# A nanobody against an NTF2 family protein

The target is a nuclear transport factor 2 (NTF2) family protein from Actinomycetota: MSLENVDLVKQVLDAYSRRDIEALRALHHADIELDWSASRGSLAAVYRGFEDCLRFYREYYETFESTVVVADCFIDTDDSVVVPNVAYQRGRDGIEVSARSTLVYTVHGGRVARVCLYQNEAAALKAVGLKE

The starting nanobody is: QVQLQESGGGLVQPGGSLRLSCAASGTNISINVVGWYRQAPGKERELVASIFGSSILEYAESVEGRFTISRDNVKNTLYLQMNSLKPEDTAMYYCRDFNTGSWGQGTQVTVSS

Modelled complex:
Amino acid sequence: MSLENVDLVKQVLDAYSRRDIEALRALHHADIELDWSASRGSLAAVYRGFEDCLRFYREYYETFESTVVVADCFIDTDDSVVVPNVAYQRGRDGIEVSARSTLVYTVHGGRVARVCLYQNEAAALKAVGLKE
Amino acid sequence: QVQLQESGGGLVQPGGSLRLSCAASGTNISINVVGWYRQAPGKERELVASIFGSSILEYAESVEGRFTISRDNVKNTLYLQMNSLKPEDTAMYYCRDFNTGSWGQGTQVTVSS
């Protein structure tokens, strides 16, 4: 049961790394909310609906020749998966960057309904009702 | 199609050295996050070392100072130089490309007296 949500989130991260748009569409609710407002980058915003979320993904793909999210672990909760991670990105100019964050995926009916970026793991755990 | 093929494993005495190779095709390891994992019998697969671009990202504490990760971008090949080998280094060693999620089939390293 709970392992199904972790497997779904692993599929999302894999589809992102493969740049598989149709897989991403199948794994997300049409009404997904992607809350990137805590990001320190130029894409900080709240994205609503999969087509808006797809514009977010396409911007990353246009900007980076290599982009991957490397999860530390997957913390399964009731309806959410908390993913402390490092994103590694290589720009087309050859500049390599990394950023640590924690992503919280909310899952409904076998699809991702919400993704929220947190700058630290403690904030993410508190948001899902877990204390550090 | 992504293929990762490890080689260089074998039987070696404690204190010995081996160099593992992972030849990659269908992926460009020079721009990806890539690394080595190992799995001893009855244990979970554990990260040994990883690299991204010009930066070494991590060594497992148990191998730091003894193992060196490197790569040859012209040959698209990842290496693991393993010195001062100990019996606890005995494991199947796997190459991984994190960007593609791909694994090699593994190469066995056995350290025994």

Residues are numbered sequentially along each chain, not by an antibody scheme. The site centers on the target's strands, with helices nearby. Initially, the binder's CDR1 lies against target E65, S66, V68, Y88 and R90, CDR2 against Y88, Q89 and E96, and CDR3 against S66, V68 and V70.

Every structure and outcome here is predicted, not measured. All substitutions are in the nanobody, and each variant is built on and compared with the best design so far.

## CDR3 and CDR1 at the rim

G101L replaces a CDR3 glycine that makes no steady contact with the target. It is predicted to destabilize the complex. The leucine does reach the target's helical D14 and S17, so the contacts alone do not explain the loss.

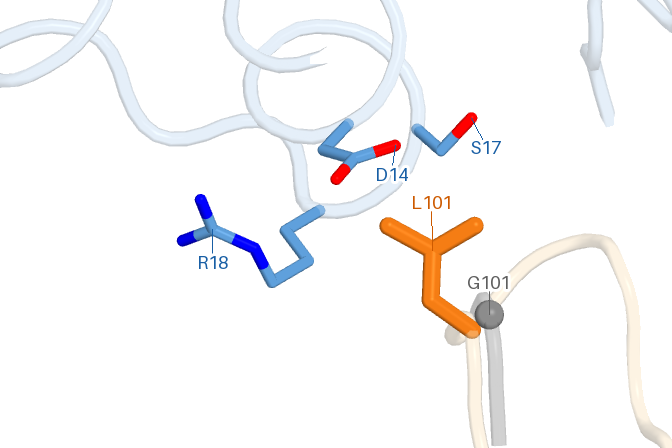
G101L beside target D14, S17 and R18, with the old side chain gray, the new one orange and target residues blue. Each close-up shows one of several predicted models, with close polar atoms joined by dashes; only those that persist from model to model count as bonds in the text.

The next variant combines S30R, I31R and E58D. Of the original residues only I31 engages the target, lying against E65, S66 and R90. Predicted binding is essentially unchanged, and the starting design stays. The pose shifts, and the new R31 and D58 form salt bridges with target E65 and R100. Each also sits near a like charge, target R90 and D72 respectively, which may cancel the benefit.

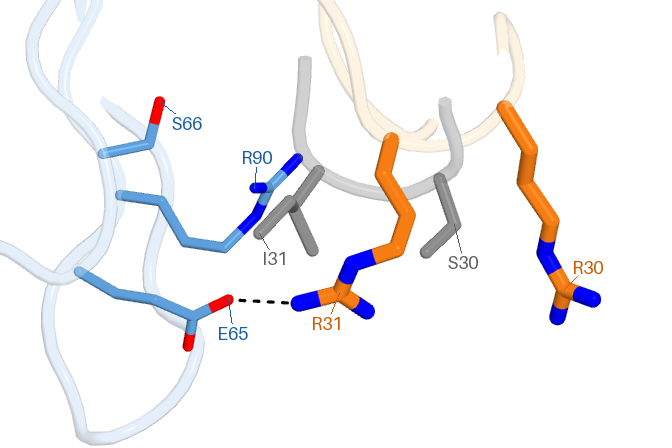
I31R and S30R with target E65, S66 and R90.

## CDR2 and CDR3 across the strands

I56L changes a CDR2 residue with no lasting target contact. It is predicted to boost binding and is carried forward. The nanobody settles into a shifted pose, with L56 against target Y88, E96 and V97. Binder I31 trades its contacts with target E65 and S66 for a backbone hydrogen bond to R90, while framework Y37 and L47 engage target A71 and V70. The gain may owe as much to this reseating as to the leucine's own packing.

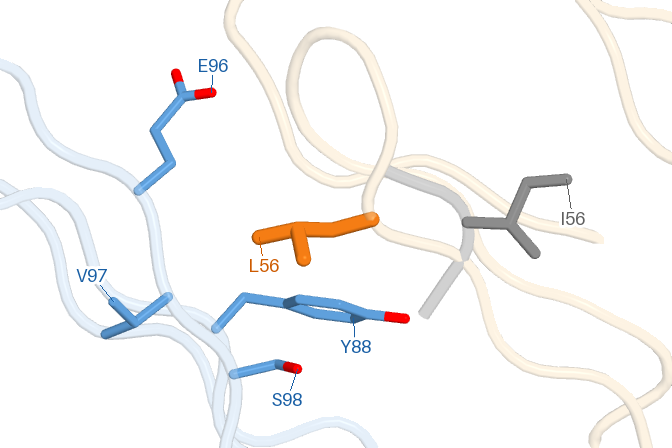
I56L with target Y88, E96, V97 and S98, the old binder laid onto the new pose.

F98L alters the CDR3 phenylalanine covering target V68 and V70. The calculation strongly disfavors it. Leucine touches the same valines, but binder Y37 and L47 lose their hydrogen bonds to the backbone of target A71 and D72. The larger ring probably fills this hydrophobic patch in a way that also seats the framework.

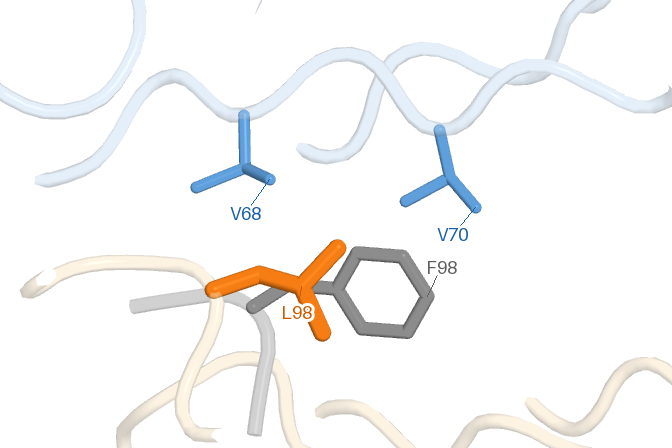
F98L with target V68 and V70.

E58D, now alone, shortens an acid that rests on target V86 and pairs with R100. The model sees no real difference, so glutamate stays. Aspartate keeps both interactions, though it lies near the like charge of target D72. Either length seems able to serve the salt bridge.

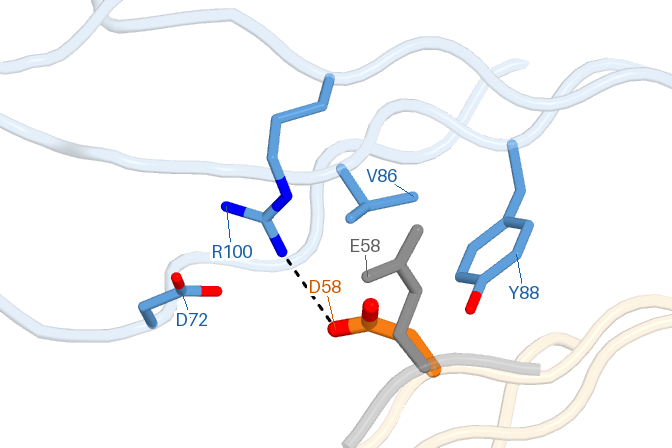
E58D with target D72, V86, Y88 and R100.

I31S, L56I and L57I come together. Beforehand, I31 bonds through backbone to target R90, L56 lies on Y88, E96 and V97, and L57 grazes Y88. This variant is less likely to bind, by the model. S31 and I56 keep their predecessors' partners, while I57 has no steady contact. Isoleucine's branching close to the backbone may fit less well at 56, but no single substitution can be blamed.

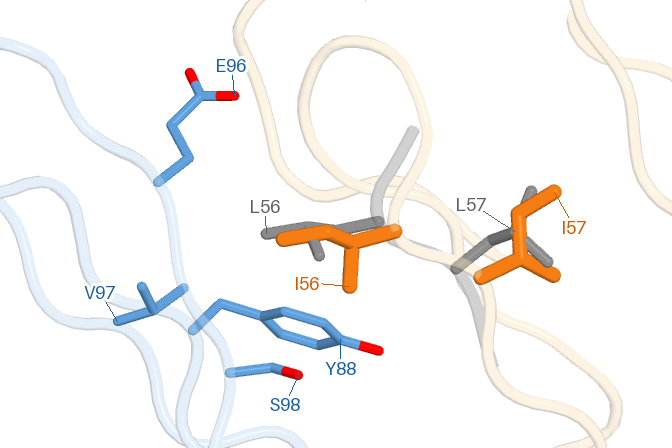
L56I and L57I with target Y88, E96, V97 and S98.

Another variant carries G53T, L56D and N99Q. G53 only brushes target E96, and N99 brushes S66 and V68, whereas L56 sits against Y88, E96 and V97. The set is predicted to destabilize the complex severely. No reliable pose emerges. An aspartate beside target E96 could be repelled, although the other changes may contribute.

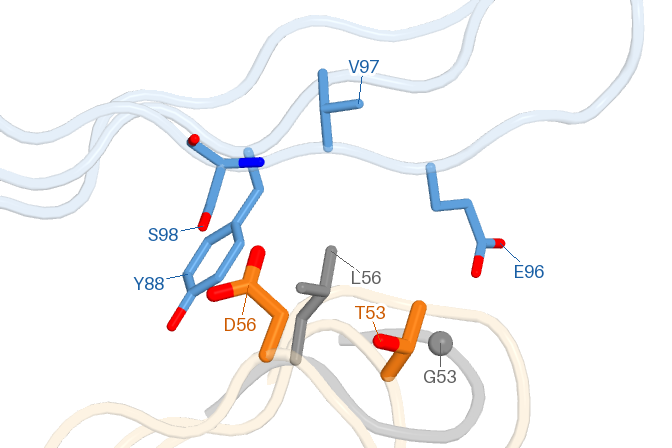
L56D and G53T with target Y88, E96, V97 and S98, the variant laid onto the earlier design's pose.

L56R puts a positive charge in place of that same leucine. Predicted binding is sharply diminished. Arginine hydrogen-bonds to target S98 and the backbone of E96, and still touches V97, but it leaves Y88, and binder S50 stops packing on that ring too. Polar bonds apparently cannot replace the nonpolar fit around the tyrosine.

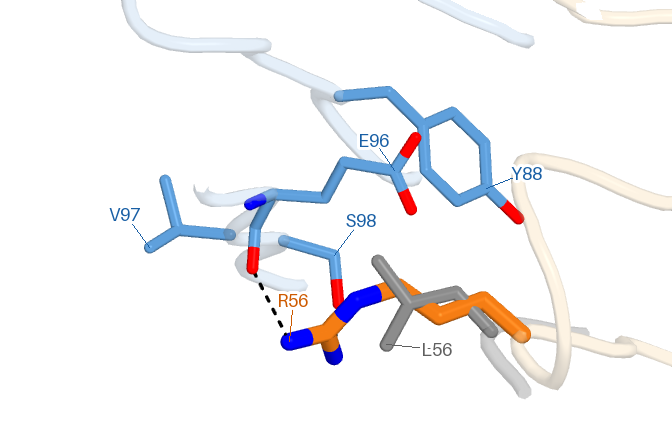
L56R with target Y88, E96, V97 and S98.

## CDR3 beside the helix

G101L is tried again, now with L56 present and the glycine still making no steady contact. The calculation favors it, and it joins the best design so far. The leucine lies against target D14 and R18, where earlier it met D14 and S17. The shifted pose plausibly lets it use the nonpolar stem of the arginine, which would explain why one substitution has opposite effects in two backgrounds.

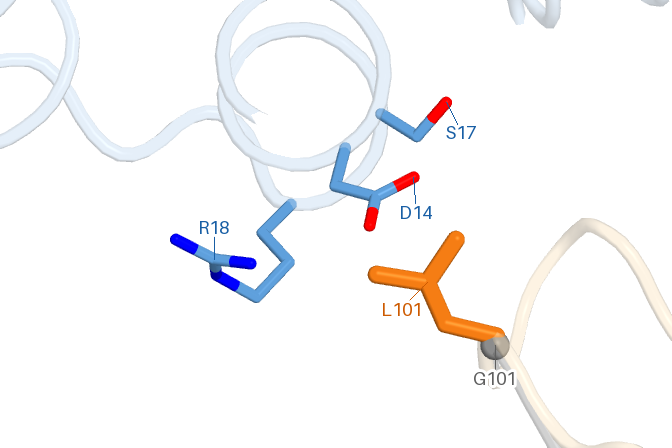
G101L with target D14, S17 and R18.

## CDR2 around target Y88

S50Y, F52V and L56V change residues that all touch target Y88. S50 also hydrogen-bonds to it, F52 extends to Q89, R90 and E96, and L56 to E96 and V97. By the model, the variant is far less likely to bind. Y50 keeps a hydrogen bond to the tyrosine and adds target V70, but V52 retains only Y88 and V56 loses steady contact. Lost packing, crowding at 50, or both could be responsible.

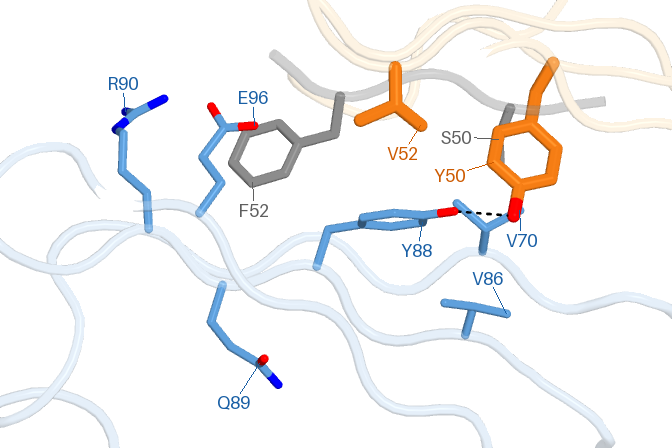
S50Y and F52V with target V70, V86, Y88, Q89, R90 and E96.

S50E changes only the serine bonded to target Y88. It is predicted to destabilize the complex greatly, and the model cannot place the nanobody with confidence. A longer, charged side chain is probably hard to accommodate against the ring.

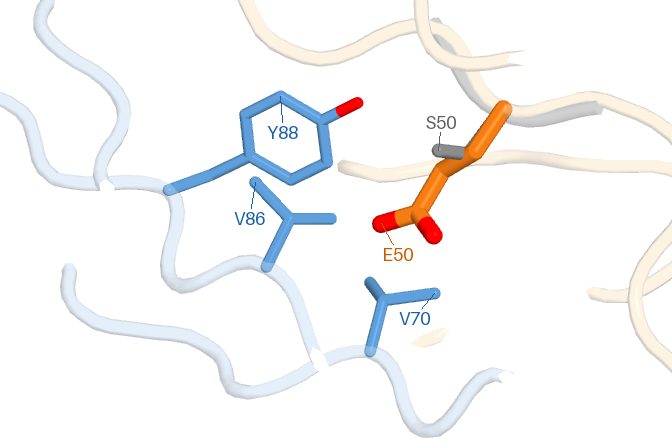
S50E with target V70, V86 and Y88, the variant laid onto the earlier design's pose.

S50G removes that serine's side chain altogether. This is strongly disfavored by the calculation. The hydrogen bond to target Y88 disappears, and binder F52 moves from target Q89, R90 and E96 toward V70 and V86. The serine seems to hold CDR2 in register, which would call for both small size and a hydroxyl.

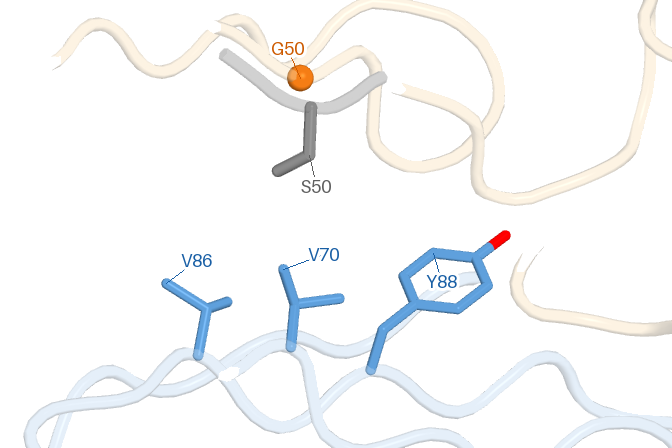
S50G with target V70, V86 and Y88.

I31E, L57W and E58D are made together. I31 has its backbone bond to target R90, L57 skims Y88, and E58 contacts V86 and R100. The combination is predicted to stabilize the complex, and all three are kept. E31 and W57 interact much as their predecessors did. D58 preserves its partners and adds a backbone hydrogen bond with target Y88, despite nearby D72. An acid at 31 might also complement target R90, though no salt bridge appears. Since E58D alone was neutral in an earlier background, the credit cannot be assigned.

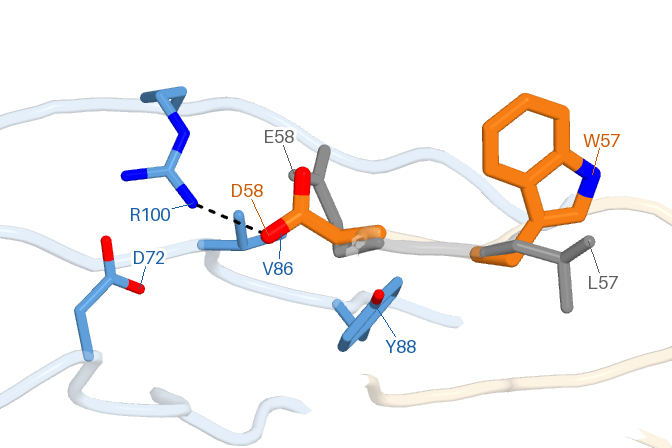
E58D and L57W with target D72, V86, Y88 and R100.

F52S removes the ring lying across target Y88, R90 and E96. It is predicted to diminish binding drastically, leaving no dependable pose. Serine presumably cannot cover this broad surface of aromatic ring and long side chains.

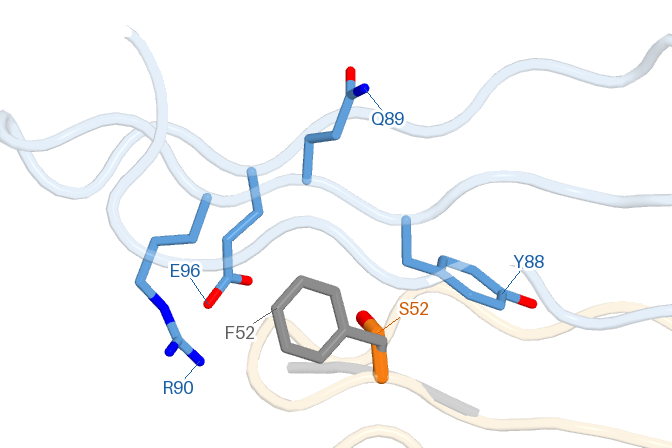
F52S with target Y88, Q89, R90 and E96, the variant laid onto the earlier design's pose.

## The CDR3 flanks and target D14

R96L replaces the binder arginine that forms a salt bridge with target D14. The model rates this variant less likely to bind. L96 finds no steady partner, and binder L101 loses target R18, suggesting that the charge pair also holds CDR3 against the helix.

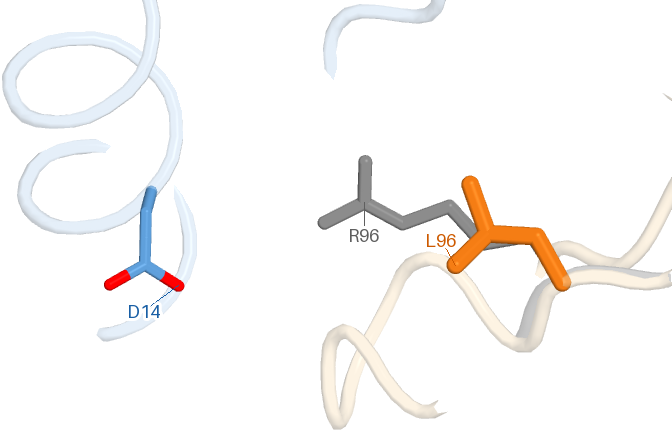
R96L with target D14.

I51S, S54E and L101S are combined. I51 and S54 only graze target Y88 and E96 respectively, while L101 rests on D14 and R18. The variant is disfavored by the calculation. The light CDR2 contacts persist, but S101 merely brushes target D14. Lost helix packing is a plausible cause, though the other substitutions are not tested separately.

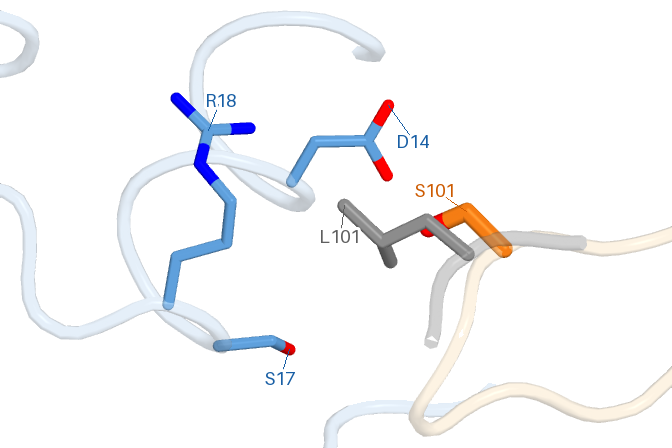
L101S with target D14, S17 and R18.

## What the target wants

The best design overall carries I31E, I56L, L57W, E58D and G101L. It is predicted to bind far better than the start, with a confidently modelled interface.

Its sequence is: QVQLQESGGGLVQPGGSLRLSCAASGTNISENVVGWYRQAPGKERELVASIFGSSLWDYAESVEGRFTISRDNVKNTLYLQMNSLKPEDTAMYYCRDFNTLSWGQGTQVTVSS

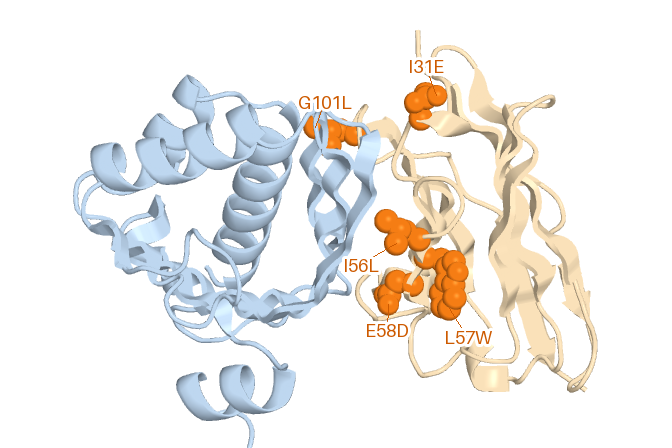
The final complex, with the target pale blue, the binder pale orange and side chains that differ from the start as orange spheres.

The predictions favor a close fit around target Y88, supplied by a small hydroxyl at binder position 50, an aromatic ring at 52 and leucine at 56. They favor phenylalanine at 98 over target V68 and V70, with framework Y37 and L47 bonding to the backbone of target A71 and D72. Toward the edges, the preferred design has an acid at 58 for target R100, arginine at 96 for target D14 and, given the pose that comes with L56, leucine at 101 against the helix. Positions 31 and 57 are less well defined, since their substitutions always come in groups.

The calculations argue against shrinking F52 or F98, placing charge at 50 or 56, and removing the side chain at 50 or the charge at 96. An added contact is not enough by itself, and its predicted value depends on how the whole nanobody sits.